The target is a dehydrogenase from Paenibacillaceae.

Target sequence: MNPANQMKHSRPYPSARQIRRTCSRELYRARKKLGRYIPQPAVAQAEELYYKKVLLNLTYISEHADNRKVLADWFDENVCGEVAALWEVESDALAKAFRDSFGG

Starting binder sequence: ESLAALKAKFKSTISATKDVVIVVMEKKEAGDDSGVPDLIKEAESLLAAARSVAKQILWQIDADPEHDKLVNELVNNMMFFHNAIKELKAQ

A model of the two together, with the target as the first chain:
């Protein structure tokens, strides 16, 4: 079987819409745990940032889909600092809020 | 670089990745492992180049749903060839 046939018949990958909605939901839950007011433009900026980072690392995230600690570590190392800067909060406070809401 | 140029570069780099993967598959079916580790490294390098182009595309566009078709194309190709190369390495 050649790669072209596999490409037509491989398992479905998550769509851009599904990824965007999941990123928004995860950041909403983290923001709720953080308990601070974040202006809507900063919420939107973080959602776009997170979405793009997930898209660029989707193979890693997919390989560890069953390991929430690994995924939370990835968020902490690769996403959290930039979102915390956008939201004007401490990076470690956001990391804890994310782990608490995400389950890692 | 323009979005049109980046899209063309992504397509050509993915096409090159596909060609190398097919050569590896054909050699493995023939029981010929000569050059296979080097070809796998080449496929990995080409896929990394495609991923770099995809990064440039993604940072040029916004998250507007009008771009979802392009984003799906990038994701599907990157995921597909990542998995294909992974399987070839495991054999």

All structures and binding outcomes here are computed, and none has been measured.

The first variant carries D68L and N72Y, both in binder helix 3, and is strongly disfavored by the calculation against the starting design, which serves as the reference. In the reference, Asp68 forms a salt bridge with target Arg20 and rests against target Ala16, whose backbone hydrogen-bonds to binder Asn72. The variant cannot be placed reliably on the target. Losing these polar anchors is a likely cause, though the mutations cannot be judged separately.

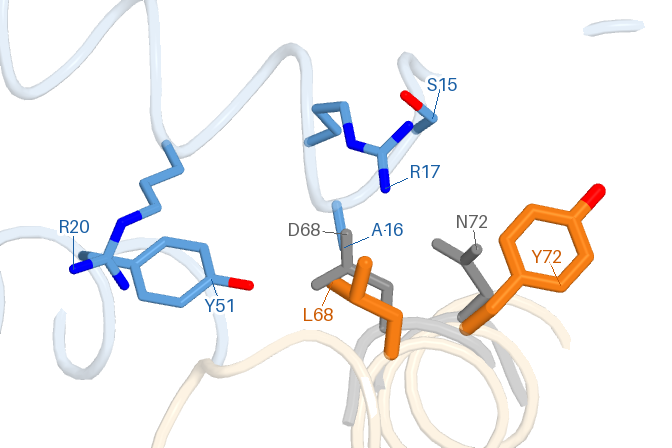
D68L and N72Y near target Ala16, Arg17 and Arg20, with old side chains in gray, new ones in orange and target residues in blue. These views use one predicted model apiece and draw its polar contacts as dashes; the text goes by what most predictions agree on, which may be fewer bonds.

With V23T in helix 1 and A84K in helix 3, predicted binding is essentially unchanged, and the reference stays. Neither position keeps contact with the target before or after mutation. A backbone hydrogen bond between binder Phe80 and target Tyr13 disappears without apparent cost.

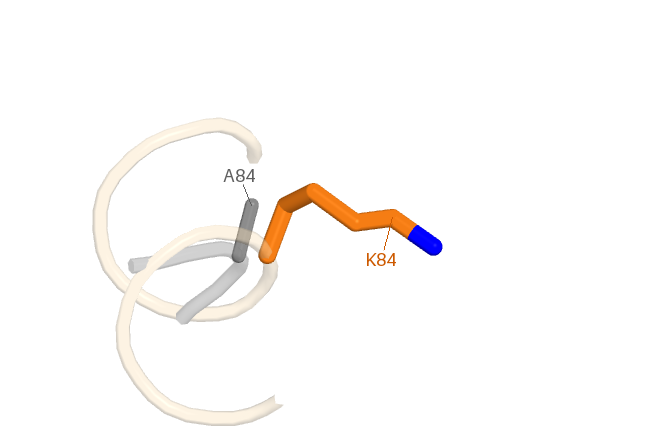
A84K on the binder, with no target residue near enough to draw.

N77D and H82Q, in helix 3, come out far behind in the prediction. Gln82 lies against target Thr59 and hydrogen-bonds to target Glu63 as the histidine does, and it adds a hydrogen bond to Thr59. Binder position 77 stays off the interface, while binder Met79 loses its packing against Thr59. These modest changes do not explain so large a drop.

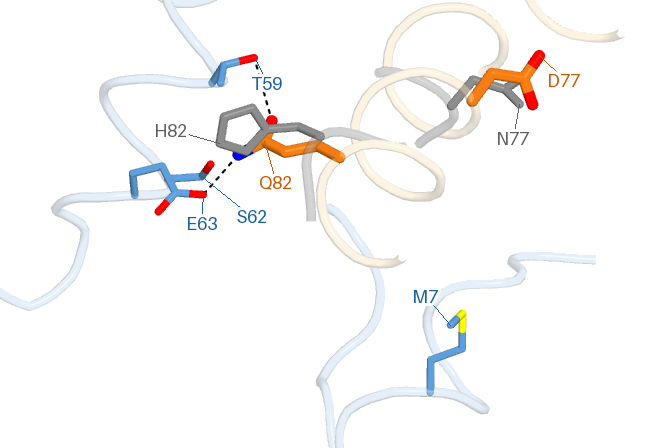
H82Q and N77D with target Met7, Thr59, Ser62 and Glu63.

Pairing K55E in helix 2 with M78R in helix 3 makes predicted binding stronger, and this variant becomes the reference. Met78 has no lasting contact, whereas Arg78 lies against target Leu56 and hydrogen-bonds to the backbone of target Leu55 and Leu56. Glu55 packs against Leu56 just as the lysine does. Binder Arg51 also joins in, touching Leu56 and hydrogen-bonding to its backbone and to target Asn57. Long arginine side chains suit exposed backbone carbonyls, and Glu55 may help by offsetting their charge, but each mutation's share is unknown.

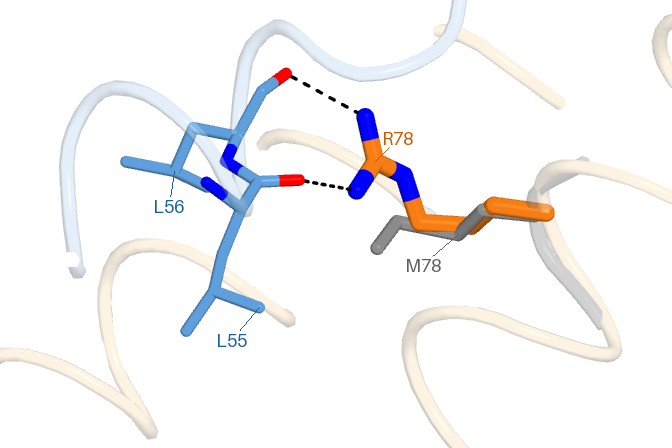
M78R beside target Leu55 and Leu56.

V75F and H82T, both in helix 3, are heavily disfavored by the calculation. Phe75 presses against target Pro14, Leu55 and Leu58, which the valine only grazes. Thr82 loses the histidine's packing against target Thr59 and its hydrogen bond to target Glu63, and binder Arg51 and Arg78 each give up part of their hold. The ring may be too bulky for its site, the threonine too short, or both.

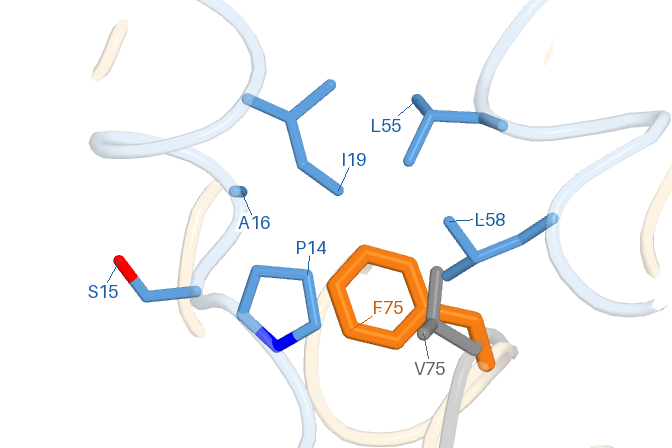
V75F among target Pro14, Ala16, Leu55 and Leu58.

With R51Q in helix 2 and R78Q in helix 3, predicted binding is weaker. Gln51 only brushes target Thr59, and Gln78 has no stable partner, so the arginines' hydrogen bonds to target Leu55, Leu56 and Asn57 are gone. Glutamine can donate hydrogen bonds too, but it is shorter and uncharged, and it probably cannot reach the same acceptors.

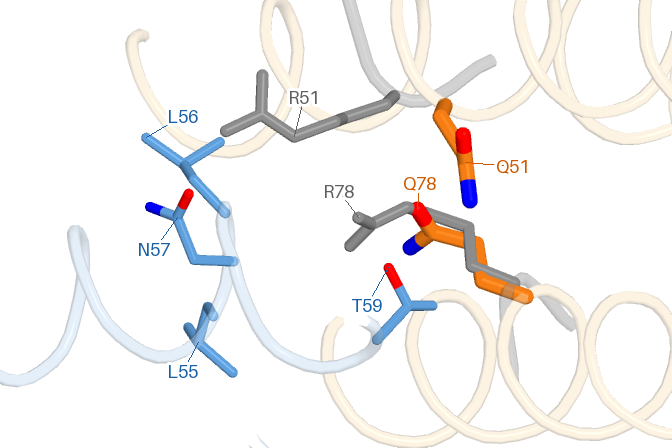
R51Q and R78Q with target Leu55, Leu56, Asn57 and Thr59.

A variant with D62N, in the loop between helices 2 and 3, and V71L, in helix 3, comes out level with the reference in the prediction and is not kept. Binder residue 62 skims target Glu48 and Lys52 in either form. Leu71 trades the valine's contacts with target Ala16 and Leu55 for target Tyr51, and the backbone of binder Ala63 gains hydrogen bonds to target Arg20 and Glu48. The gains and losses appear to cancel.

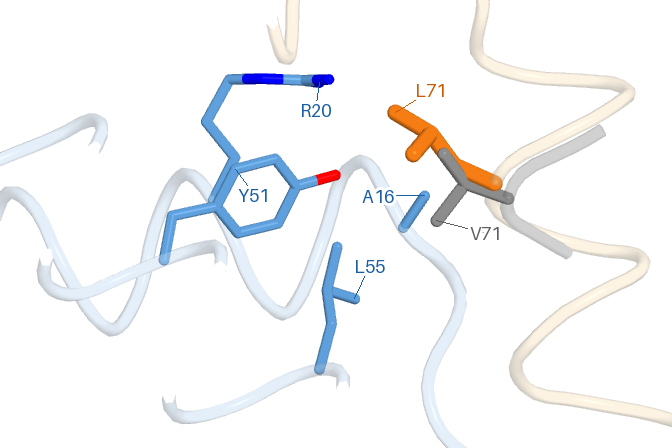
V71L among target Ala16, Arg20, Tyr51 and Leu55.

P65R and V75E, both in helix 3, give much weaker predicted binding. In the reference, Pro65 sits just within reach of target Arg20, and Val75 lightly meets target Pro14, Leu55 and Leu58. No dependable bound arrangement emerges for the variant. Burying a carboxylate among nonpolar residues is probably costly, and a new arginine near Arg20 could add repulsion.

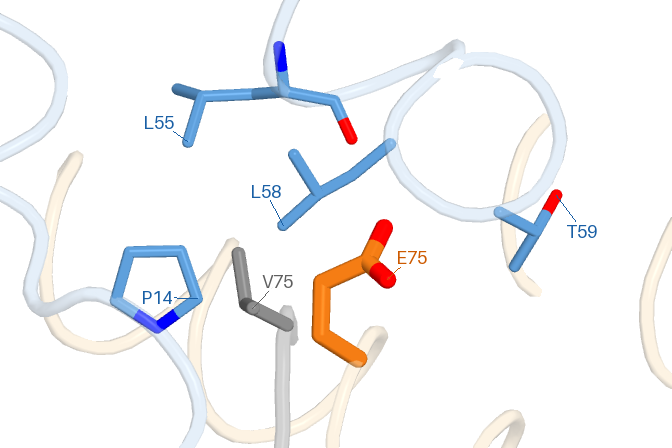
V75E, overlaid on the reference pose, with target Pro14, Leu55, Leu58 and Thr59.

Combining R51V in helix 2 with N76G in helix 3 puts the design far behind in the prediction. Val51 retains none of the arginine's contacts with target Leu56 and Asn57, and Gly76 hardly reaches target Tyr13, against which the asparagine packs. Both mutations remove interface atoms, and glycine may also destabilize the helix.

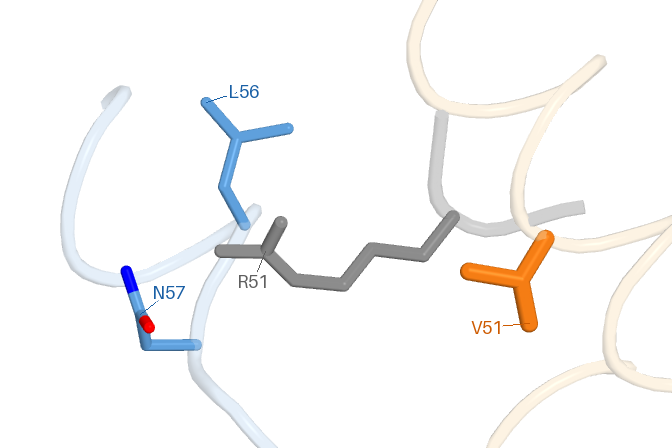
R51V beside target Leu56 and Asn57.

A54E in helix 2 together with K86N in helix 3 is disfavored by the calculation. Glu54 makes fuller contact with target Leu56 than the alanine, but Asn86 cannot keep the lysine's salt bridge to target Glu63. Hydrogen bonds from binder Arg51 to target Asn57 and from binder Arg78 to the Leu56 backbone also vanish. The added packing seems not to repay these polar losses.

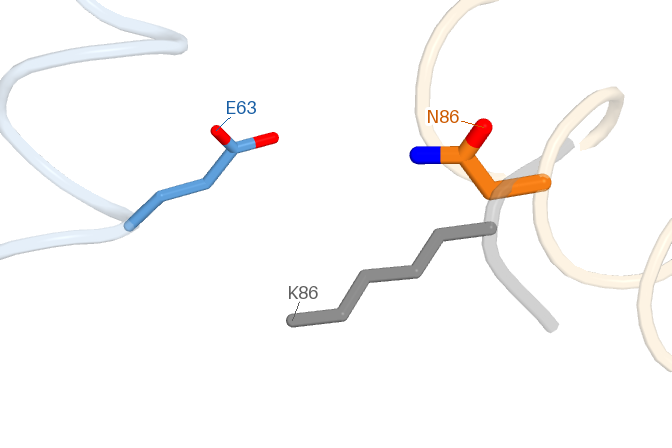
K86N beside target Glu63.

With N72D and R78L in helix 3, predicted binding weakens sharply. Asp72 keeps the asparagine's hydrogen bond to the backbone of target Ala16. Leu78, whose side chain cannot donate hydrogen bonds, loses touch with target Leu55 and Leu56, and binder Arg51 lets go of target Leu56 and Asn57 as well. This suggests that the arginines work together, although a cost from the new charge on Asp72 cannot be excluded.

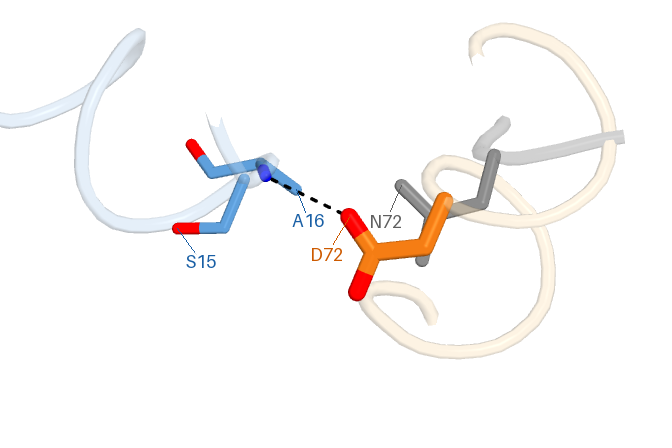
N72D next to target Ser15 and Ala16.

The helix 2 pair A54I and E55L falls far behind the reference in the prediction. Ile54 packs against target Leu56 more fully than the alanine, and Leu55 of the binder keeps the glutamate's contact there. However, binder Arg78 loses its hydrogen bonds to the target backbone. The extra bulk may displace that arginine, or the glutamate may be needed to position it.

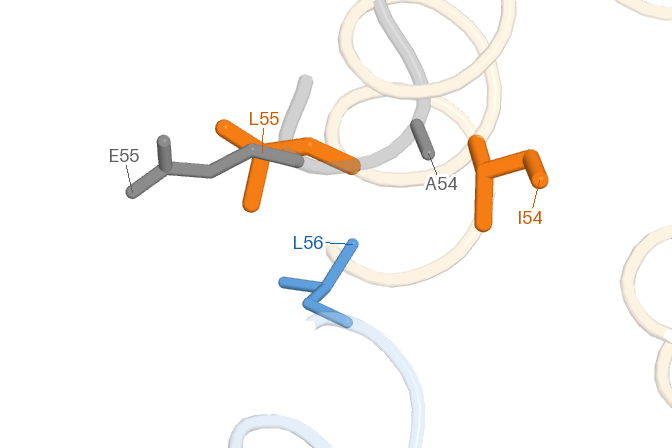
E55L and A54I beside target Leu56.

M79L and F80V, neighbors in helix 3, weaken predicted binding. Leu79 meets target Tyr13, Leu58 and Thr59, as the methionine does. Val80 rests against Tyr13 in place of the backbone hydrogen bond made by Phe80, and binder Lys86 loses its salt bridge to target Glu63. Branched side chains may seat the helix differently, but the contacts do not single out either mutation.

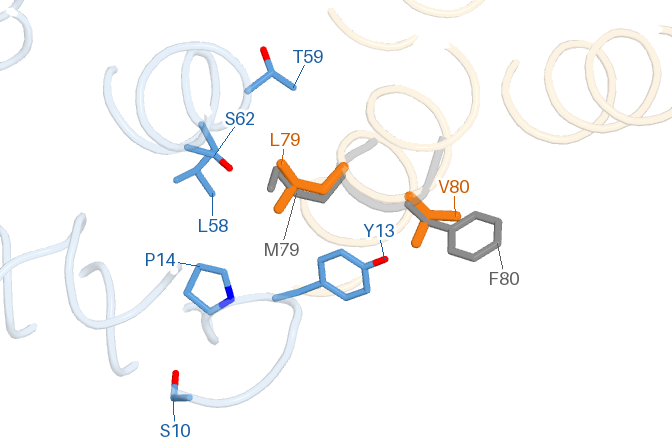
M79L and F80V with target Tyr13, Pro14, Leu58 and Thr59.

A variant joining D68L and H82T, toward opposite ends of helix 3, is strongly disfavored by the calculation. It removes the side chains that form the salt bridge to target Arg20 and the hydrogen bond to target Glu63, and its position on the target is left uncertain. Each mutation also appears in an earlier large loss, which suggests that these polar contacts matter, though neither is tested alone.

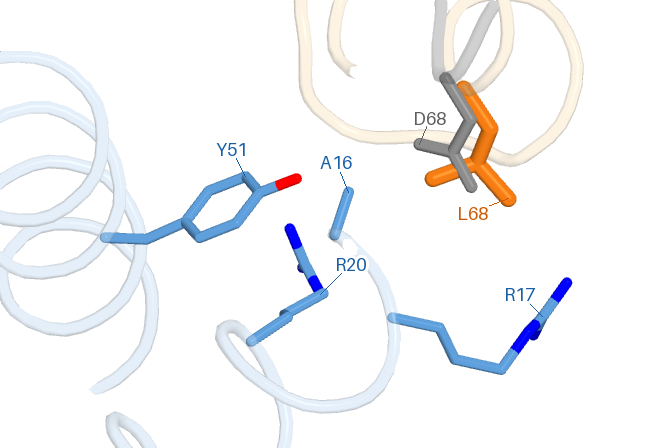
D68L near target Ala16, Arg17, Arg20 and Tyr51.

The loop mutations D62N and A63D leave predicted binding far weaker. Ala63 fits against target Glu48 and Tyr51. Asp63 instead forms a salt bridge with target Arg20 but brings its negative charge close to Glu48, and binder Asp68 slips off target Ala16. Asn62 remains peripheral. Since D62N is tolerated alongside V71L, A63D is the likelier cause, perhaps through both size and repulsion.

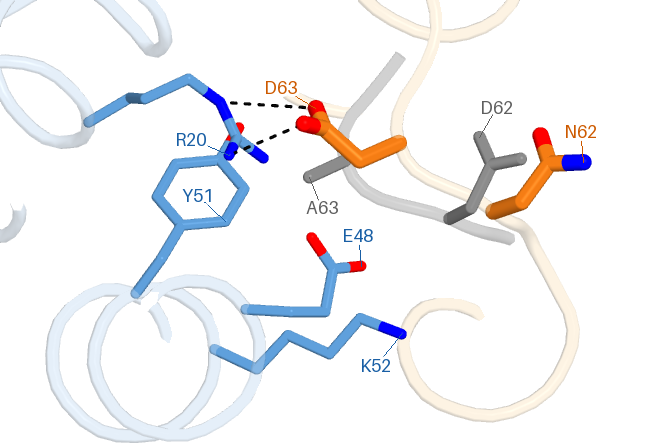
A63D and D62N with target Arg20, Glu48, Tyr51 and Lys52.

When helix 3 carries P65Y and K86T, the calculation strongly disfavors the variant. In the reference, Pro65 only just meets target Arg20, while Lys86 lies against target Glu63 and forms a salt bridge with it. The variant's placement is too uncertain to show new contacts. Threonine cannot supply the lysine's charge, and replacing proline may unsettle the start of the helix, so either mutation could contribute.

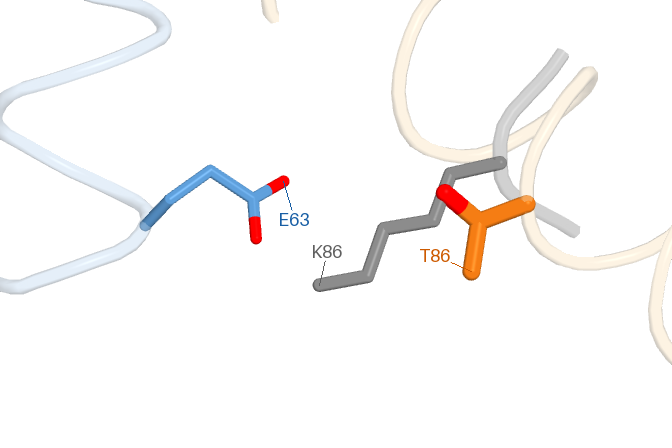
K86T, overlaid on the reference pose, beside target Glu63.

R51K in helix 2 and A63T in the loop come out behind by a wide margin in the prediction. Lys51 keeps the hydrogen bond to the backbone of target Leu56, but loses the arginine's packing there and its bond to target Asn57. Thr63 touches target Lys52 in addition to Glu48 and Tyr51. Lysine lacks arginine's broad, flat donor group, and threonine may crowd the loop. New contacts between binder Met25 and the target's N-terminal residues evidently do not compensate.

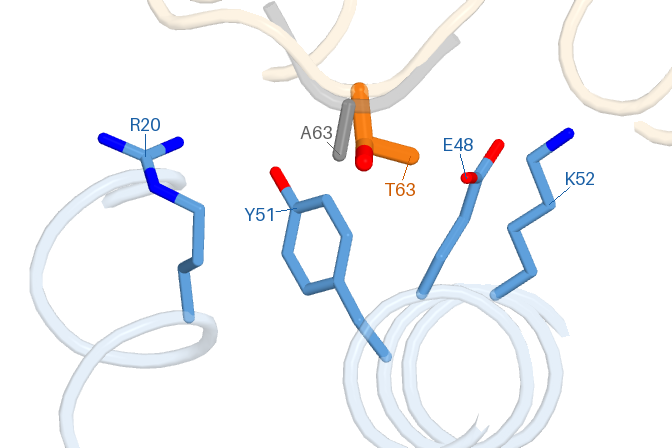
A63T among target Arg20, Glu48, Tyr51 and Lys52.

K69P and N76D, both in helix 3, come out ahead in the prediction, and this variant becomes the reference. Binder position 69 stays clear of the target as either lysine or proline, and Asp76 rests against target Tyr13 as the asparagine does, so the contacts do not explain the gain. Proline might stiffen the early part of the helix, or the more negative charge might suit a target region bearing Arg17 and Arg20. Neither mutation can take the credit alone.

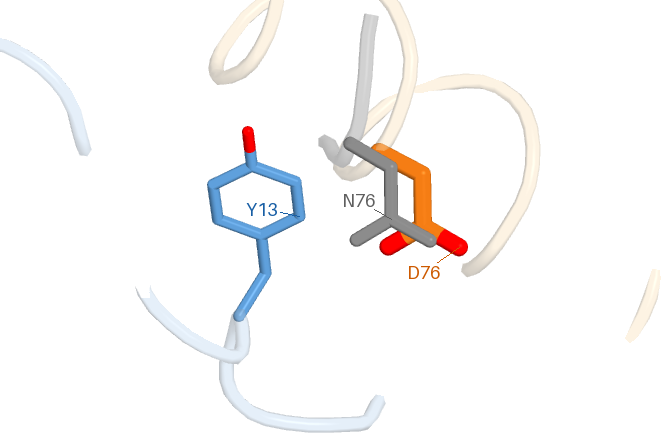
N76D beside target Tyr13.

With H67Y and N83D in helix 3, predicted binding is about the same, and the reference stays. Binder position 67 has no lasting target contact in either form. Asp83 hydrogen-bonds to target Tyr13, which the asparagine scarcely reaches, and binder Leu58 gains packing against target Lys52. The new hydrogen bond may do little more than replace bonds to water.

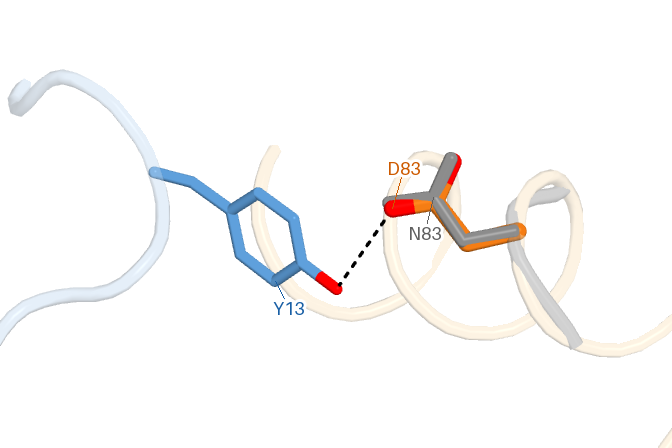
N83D beside target Tyr13.

The best design overall carries K55E, K69P, N76D and M78R. Its predicted binding is far stronger than that of the starting design, and its interface is modelled with confidence.

Final binder sequence: ESLAALKAKFKSTISATKDVVIVVMEKKEAGDDSGVPDLIKEAESLLAAARSVAEQILWQIDADPEHDPLVNELVDNRMFFHNAIKELKAQ

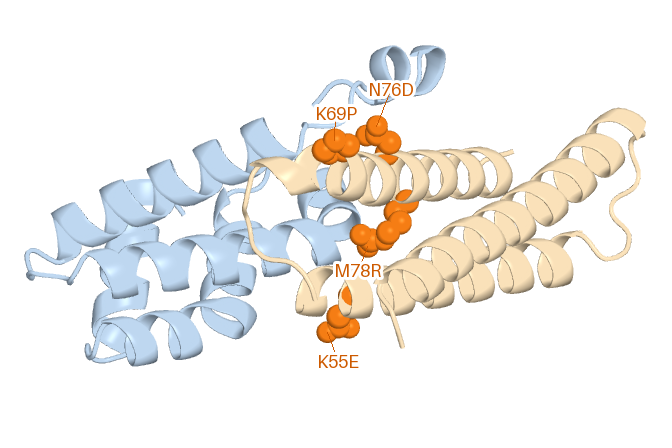
The whole final complex, with the target in pale blue, the binder in pale orange and the side chains from K55E, K69P, N76D and M78R as orange spheres.

The predictions favor a binder that covers target Leu55, Leu56 and Leu58 with moderately sized nonpolar side chains, here binder Leu58, Val71, Val75 and Met79, and surrounds that patch with polar anchors. Arginines at binder positions 51 and 78 reach the target backbone around Leu56, with Glu55 beside them. Early in helix 3, Asp68 pairs with target Arg20 and Asn72 bonds to the backbone of target Ala16. Farther along, binder Asp76 and Phe80 rest against target Tyr13, and binder His82 bonds to target Glu63. Asp76 is favored together with Pro69, which lies off the interface. The loop appears to need a small residue, Ala63, against target Glu48 and Tyr51. Binder Lys86 also seems worth keeping, although its salt bridge is not among the final contacts.

The calculation disfavors variants that replace either arginine, remove Asp68 or His82, put a ring or a charge at binder position 75, or enlarge binder Ala54 or Ala63. Because the mutations come in pairs, these preferences for single positions are inferences. Extra contacts do not by themselves strengthen predicted binding, particularly when the arginines' hydrogen bonds are lost in exchange.